# A nanobody against a Bacteroidota stress-response A/B barrel protein

This site posed a problem of mixed chemistry. A largely helical surface placed an acidic side chain and several polar groups beside exposed hydrocarbon, so a binder had to cover greasy atoms without leaving the polar ones short of partners. The target was a stress-response A/B barrel domain-containing protein from Bacteroidota, possibly a single domain of it. All structures and binding outcomes described here were computed, not measured.

Target sequence: MDTQTRREFISETGKATVMGGIGAFSSATWENQLAHKFIHHVYFWLKQPDSAADKQKLIAGLKKLASAKTIRMSHIGVPAATNRDVIDRSYAVSWLLVFDNAADQESYQNDPIHHQFIDDCSPLWQKVVVYDSVEPA

Starting nanobody (VHH): QVQLQESGGGLVQPGGSLRLSCAASGSVISSYAVGWYRQAPGKQREPVAISYADGTLRYAEPVKGRFTISRDNAQNKVYLQMNSLKPEDTAVYYCWLFNRETYSHSWGQGTQVTVSS

Predicted structure:
Amino acid sequence: MDTQTRREFISETGKATVMGGIGAFSSATWENQLAHKFIHHVYFWLKQPDSAADKQKLIAGLKKLASAKTIRMSHIGVPAATNRDVIDRSYAVSWLLVFDNAADQESYQNDPIHHQFIDDCSPLWQKVVVYDSVEPA
Amino acid sequence: QVQLQESGGGLVQPGGSLRLSCAASGSVISSYAVGWYRQAPGKQREPVAISYADGTLRYAEPVKGRFTISRDNAQNKVYLQMNSLKPEDTAVYYCWLFNRETYSHSWGQGTQVTVSS
Repeated sequence: MDTQTRREFISETGKATVMGGIGAFSSATWENQLAHKFIHHVYFWLKQPDSAADKQKLIAGLKKLASAKTIRMSHIGVPAATNRDVIDRSYAVSWLLVFDNAADQESYQNDPIHHQFIDDCSPLWQKVVVYDSVEPA
Repeated sequence: QVQLQESGGGLVQPGGSLRLSCAASGSVISSYAVGWYRQAPGKQREPVAISYADGTLRYAEPVKGRFTISRDNAQNKVYLQMNSLKPEDTAVYYCWLFNRETYSHSWGQGTQVTVSS
């Protein structure tokens, strides 16, 4: 009883102190990182979907593009190994960007690094789909 | 939709000059990136000179200082002045237009430039 009670007391005391501070901080920190952001999410379909060389050229171009001044966060993706009816795996490469606002996304499109990306890589794709999103009002 | 027609290609000696012209129809070019790509035999098509709608000009490194792109939005034309031409400039030159609203492009049919003695 004493050993079990002491362990429960230490666990309760430490848990209550840690959980009260850490839980609230962790939740607020995660949500604040994306709060009020402008999300620009691009999906590319290649003219030659089976060309590893073209896919690698597009990915290399996106890696350079990630240096544009107003990008807060970025992700270069390929279709994950997931298989459900609602999953569209037909694209070759995805490009996720987070900006502070719409003006920073517009500035990104006029950045010289973006112009270089268009020059080098736009002949590689057949189709592009873009989803721009902001928090609900 | 947008149709692009090149002219001004031909045979020229090394060190010579040519002026390429591209006429656009079916839409105005003022809001588009426009310019020139080239493709030599056995090589991939590559950018040469691009005029962006915001006034930015970009040139491939091998042509800097020798080639000058210009656009005439009122006449719907794009030009490439090519000076100090070299044998390695031999290629089919394509007029190119990029619509950033659709992220799509249009190509002309190409005009041959041959630099040879």

Numbering runs sequentially along each chain and follows no antibody scheme. In the starting model, the binder's CDR2 gathered around target His115, Gln116 and Asp119. CDR3 covered target Ile118, Trp125 and Val128, while binder framework residues Tyr37 and Trp107 rested against target Pro123. Each variant was built on and compared with the reference, the best design up to that point, and a higher rank means better predicted binding.

## CDR2 and the helical face

R58I ranked far below the starting design. In CDR2, Arg58 had lain along target His115, Gln116 and Asp119, hydrogen bonding to the glutamine and forming a salt bridge with the aspartate. Isoleucine can supply neither polar interaction, a plausible reason for the fall, although the variant could not be placed reliably on the target.

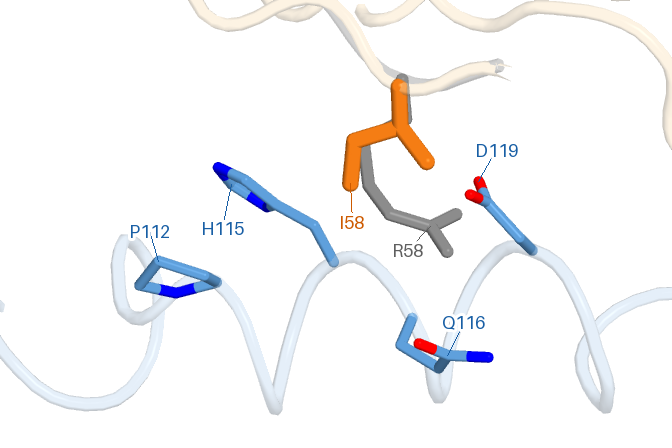
R58I overlaid on the reference pose near target His115, Gln116 and Asp119, with the old side chain gray, the new one orange and target residues blue. The close-ups each come from a single predicted structure, whose polar contacts are dashed; the discussion ignores those that don't recur across predictions.

Y52D with F98Y also ranked much lower. Tyr52 of CDR2 had hydrogen bonded to target Asp119 and the His115 backbone, while Phe98 of CDR3 had nestled against target Ile118, Ser122 and Trp125. No dependable pose emerged. An aspartate could have repelled Asp119, and a new hydroxyl could have been awkward in a mostly nonpolar spot, but the effects were not separated.

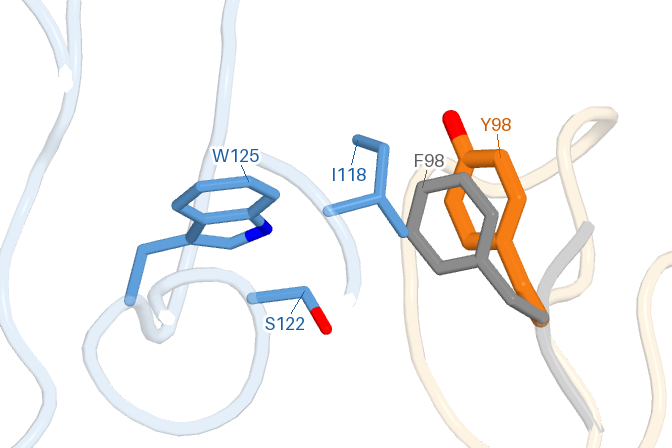
F98Y overlaid on the reference pose beside target Ile118, Ser122 and Trp125.

## CDR3, the hydrophobic patch and its rim

Combining R58A with Y103L lowered the rank sharply. Tyr103 of CDR3 had covered target Ile118, Trp125 and Val128, hydrogen bonded to His114, and made a backbone hydrogen bond to Trp125. Leucine keeps hydrophobic character but has neither the flat ring nor the hydroxyl. With the Arg58 salt bridge also removed and the pose uncertain, either edit could have been responsible.

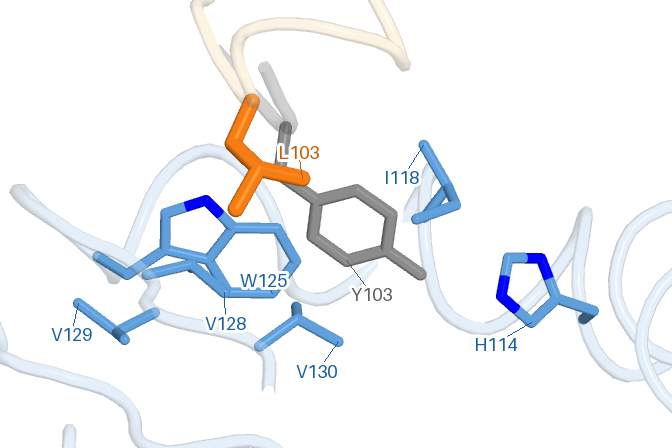
Y103L overlaid on the reference pose among target His114, Ile118, Trp125 and Val128.

D54S with Y103L likewise ranked far lower, again without a trustworthy pose. Asp54 of CDR2 had hydrogen bonded to target His115, which a shorter, uncharged serine might not reach. The recurrence of Leu103 cast suspicion on that edit, though it was never tested alone.

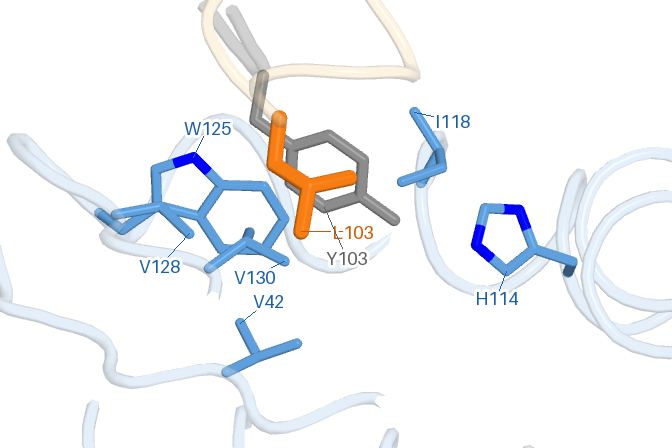
Y103L beside target His114, Ile118, Trp125 and Val128.

The pair I50Q and Y103R ranked well below the reference. Ile50 of CDR2 had made only van der Waals contact with target Asp119. Glutamine offered a polar group there, while arginine brought a charge to the hydrophobic patch that Tyr103 had covered. The placement was too uncertain to show what either did.

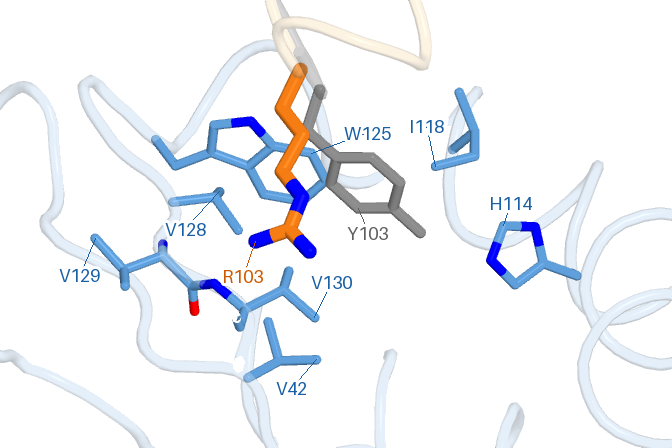
Y103R overlaid on the reference pose near target His114, Ile118, Trp125 and Val128.

R100Y ranked lower. At the rim of the site, Arg100 of CDR3 had formed a salt bridge with target Glu106 and a hydrogen bond with Asn110. A rigid, neutral ring was probably a poor substitute for a flexible cation among those polar groups, but no reliable pose confirmed this. The starting design remained the reference.

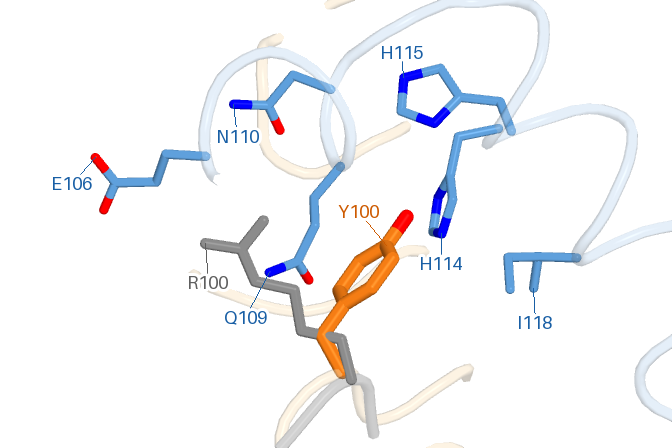
R100Y near target Glu106, Gln109 and Asn110.

## Around target Asp119 and Ser122

I50H ranked far higher and became the reference. Like the isoleucine, His50 lay against target Asp119, but it also hydrogen bonded to it. Elsewhere, binder Tyr37 gained a hydrogen bond to the target's Ile118 backbone, Tyr52 came into contact with Ile118, and His105 bonded to the Ser122 backbone. A compact polar ring plausibly suited the carboxylate better than a hydrocarbon did and helped its neighbors settle.

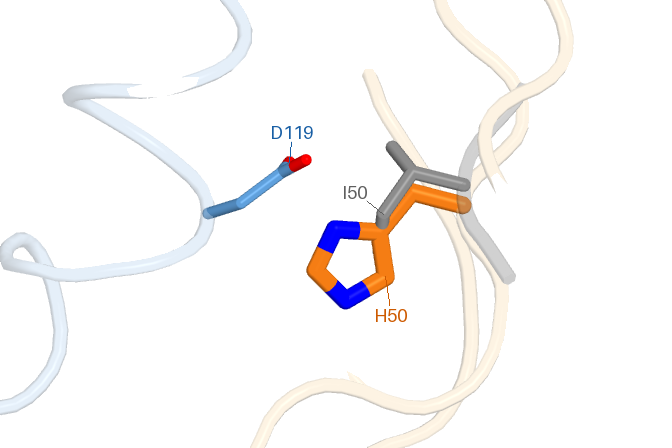
I50H beside target Asp119.

With R58I and W96Y together, the design ranked lower. Ile58 still touched target His115 and Gln116 but lacked the arginine's hydrogen bond and salt bridge. In CDR3, Tyr96 exchanged the tryptophan's contact with target Ile118 for a hydrogen bond to Ser122. Binder Tyr52 gained contact with Asp119, and Tyr37 lost its newly acquired bond. Since R58I had already been costly alone, it was the likelier cause.

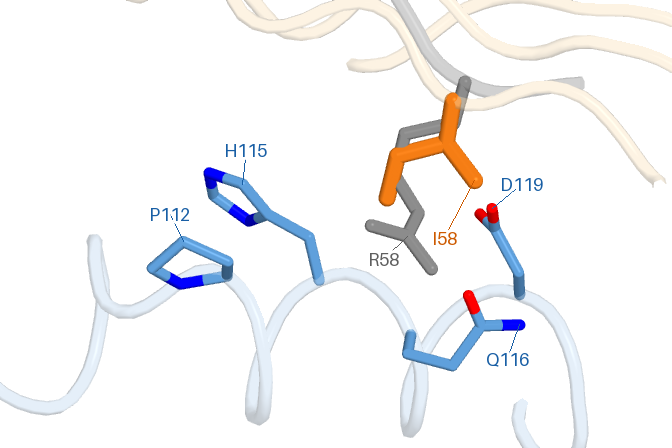
R58I near target His115, Gln116 and Asp119.

A steep drop in rank followed H50Y with F98L, and the pose became unreliable. Tyrosine may have been too long for the space His50 filled beside target Asp119. Leucine may have covered target Ile118, Ser122 and Trp125 less fully than Phe98. Neither explanation could be checked separately.

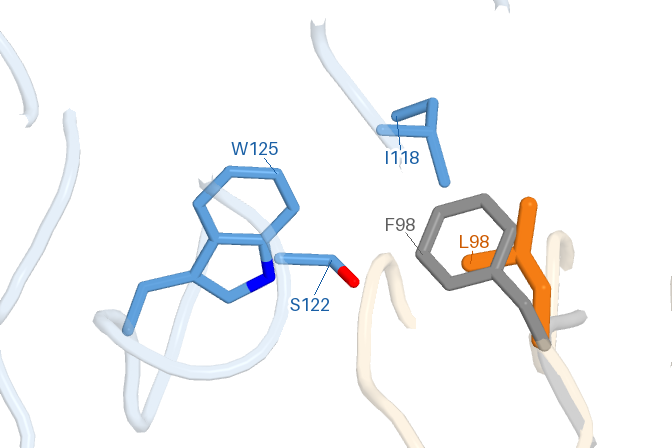
F98L overlaid on the reference pose beside target Ile118, Ser122 and Trp125.

R58W ranked much lower than the reference. Tryptophan offered ample surface for target His115 and Gln116, but no charge for Asp119. Although its placement was uncertain, the result suggested that bulk could not replace the arginine's polar interactions.

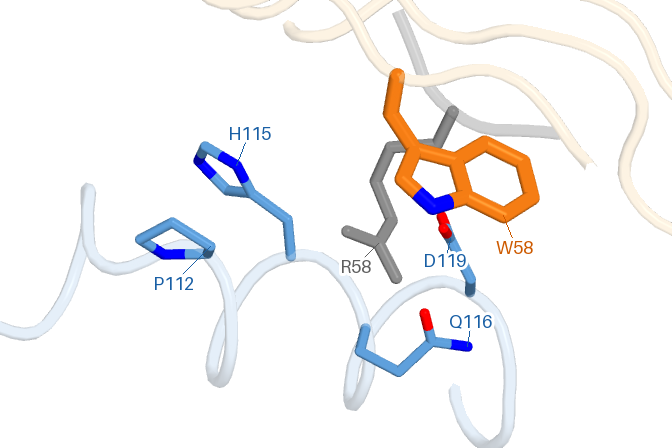
R58W near target His115, Gln116 and Asp119.

For R58L with H105Y, the rank was also far lower. Leu58 kept contact with target His115 and Gln116 while losing the hydrogen bond and salt bridge. In CDR3, Tyr105 preserved the histidine's hydrogen bond to target Lys47 and its contact with Pro123, but touched Ser122 without bonding to its backbone. Binder Tyr37 again lost its bond to Ile118. The result fitted the pattern at position 58, though Tyr105 may have contributed.

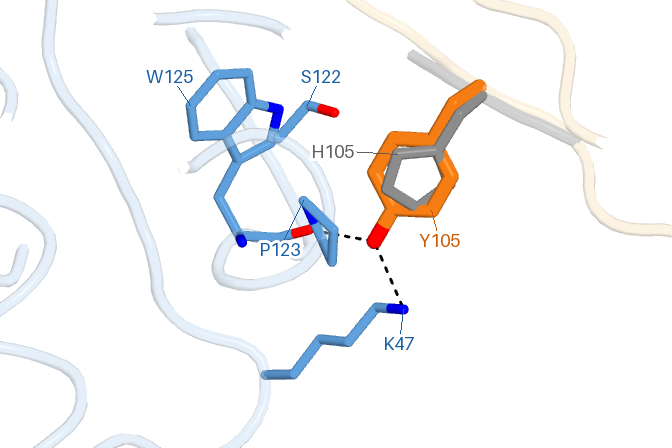
H105Y among target Lys47, Ser122, Pro123 and Trp125.

Y52H ranked about level with the reference and was not kept. His52 hydrogen bonded to target His115 and Asp119 and lay against His115 and Ile118, doing much the same job as tyrosine. The bonds from binder Tyr37 to Ile118 and His50 to Asp119 disappeared, as did the contact between framework Pro47 and Asp119. That these losses cost so little suggested that the benefit of His50 did not rest on its hydrogen bond alone.

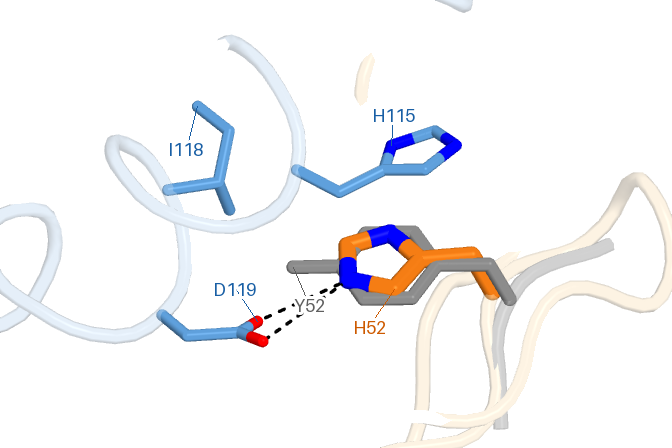
Y52H beside target His115, Ile118 and Asp119.

## CDR2 and CDR3 along the length of the site

D54A with Y103I ranked far lower and gave no credible pose. Alanine could not reproduce the Asp54 hydrogen bond to target His115. Branched isoleucine lacked both the hydroxyl for target His114 and the ring that had spread over Ile118, Trp125 and Val128. Their shares of the loss remained unknown.

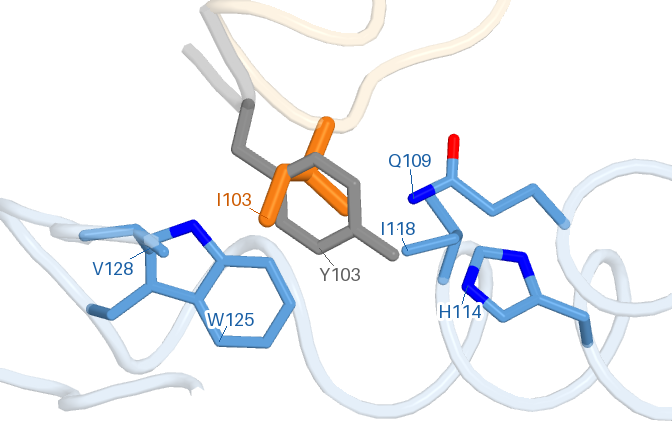
Y103I near target His114, Ile118, Trp125 and Val128.

Together, Y52H and W96Y ranked higher, and both entered the reference. His52 made the same contacts as it had alone, with the same losses nearby. Tyr96 gave up the tryptophan's contact with target Ile118, hydrogen bonded to Ser122 and leaned against Pro123. Because Y52H alone had been neutral, the comparison pointed to W96Y, at least alongside His52. A smaller ring carrying a hydroxyl apparently suited the serine at this end of the helix.

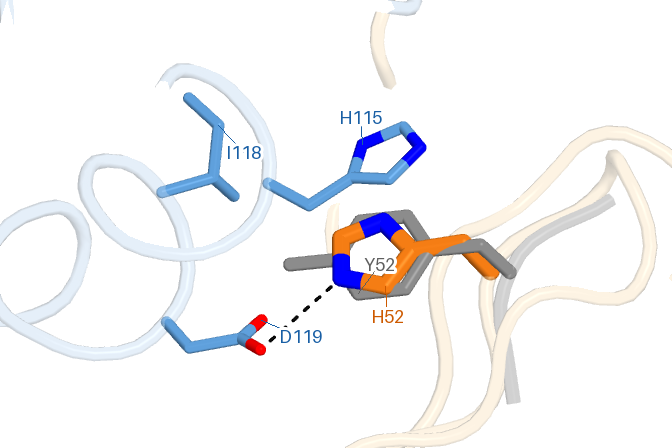
Y52H against target His115, Ile118 and Asp119.

Y32S with H52R ranked far beneath the new reference, and its pose was unresolved. Tyr32 of CDR1 had made no persistent target contact, though it could have supported the binder's loops. Arginine might seem a natural partner for target Asp119, but it may have fitted poorly where His52 had tucked against His115 and Ile118, close to binder Arg58. Either edit could have caused the fall.

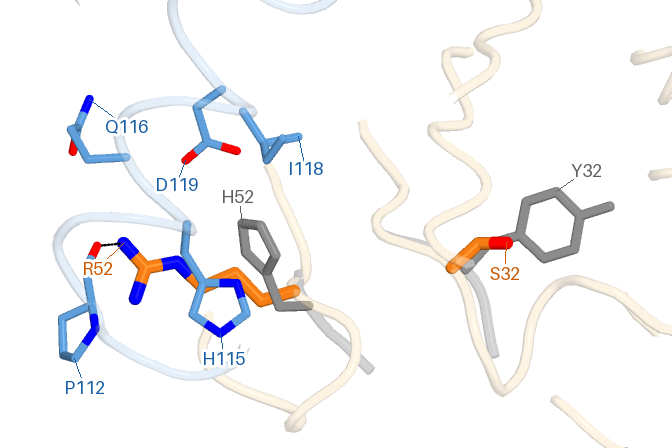
H52R and Y32S, with target His115, Gln116, Ile118 and Asp119.

The variant carrying A53S and H105Q ranked higher and took over as the reference. Position 53 in CDR2 had no lasting target contact before or after. In the preceding model, His105 had hydrogen bonded to the backbones of target Ser122 and Trp125. Gln105 kept those bonds, as suits a flexible amide, and rested against Ser122 instead of Pro123 and Trp125. Binder Arg100 gained hydrogen bonds to target Gln109 and its backbone, while Tyr96 lost contact with Pro123. These shifts did not clearly explain the gain or assign it to either edit.

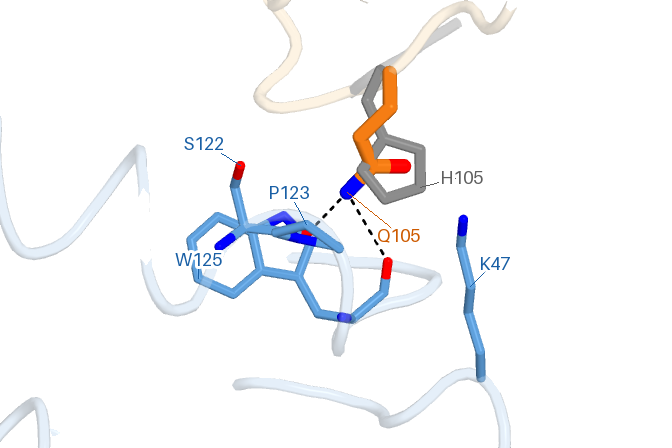
H105Q near target Lys47, Ser122, Pro123 and Trp125.

R100K with Y103G ranked lower. Lys100 kept the bond to the target's Gln109 backbone but lost the arginine's other contacts with that residue. Gly103 made no sustained contact, giving up target His114, Ile118, Trp125 and Val128. Binder Tyr96 regained Pro123, and Gln105 no longer rested against Ser122. The lost coverage probably contributed to the decline, yet the pose survived, so Tyr103 was not indispensable for docking in this background.

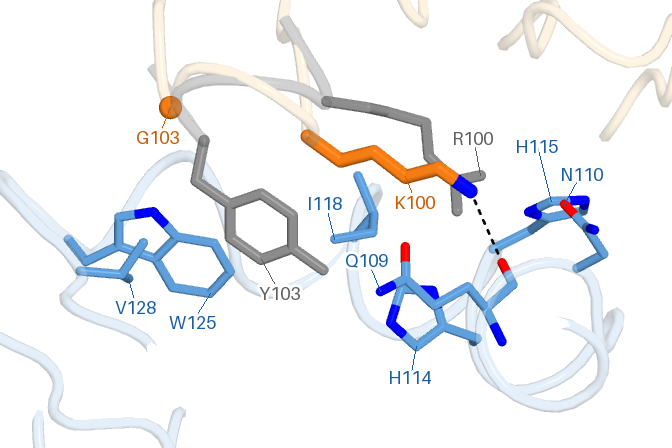
R100K and Y103G near target Gln109, His114, Ile118, Trp125 and Val128.

## What the site favored

The best design carried I50H, Y52H, A53S, W96Y and H105Q. It ranked far higher than the start, and its interface was predicted with confidence.

Final sequence: QVQLQESGGGLVQPGGSLRLSCAASGSVISSYAVGWYRQAPGKQREPVAHSHSDGTLRYAEPVKGRFTISRDNAQNKVYLQMNSLKPEDTAVYYCYLFNRETYSQSWGQGTQVTVSS

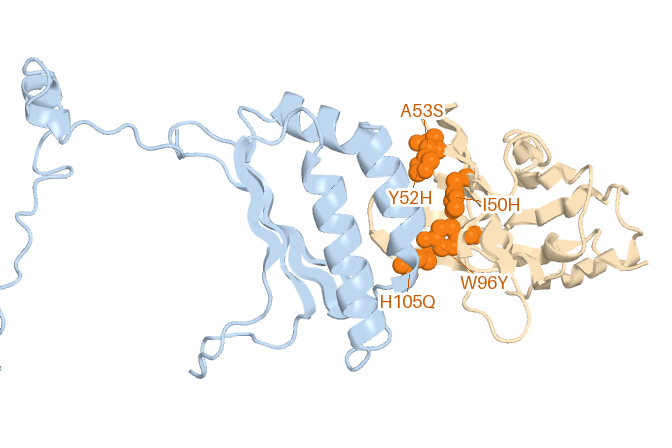
The final complex, with the target pale blue, the binder pale orange and side chains that differ from the start shown as orange spheres.

Around target His115 and Asp119, the predictions favored arginine at binder position 58 for the salt bridge, histidine at 50, and histidine or tyrosine at 52. Near target Ser122, they favored Tyr96 as a hydrogen-bonding ring and Gln105 as a backbone partner, the latter tested only with Ser53. Binder Arg100 suited the polar rim, while framework Tyr37 and Trp107 covered target Pro123.

Over target Ile118 and Trp125, the preferred designs kept aromatic Phe98 and Tyr103. They also kept Asp54 facing target His115, although all three positions were changed only in paired edits. The predictions argued most clearly against hydrophobic replacements for Arg58, and also against tyrosine at 100. More tentatively, they disfavored losing the ring at 103 or placing a charged side chain at 52.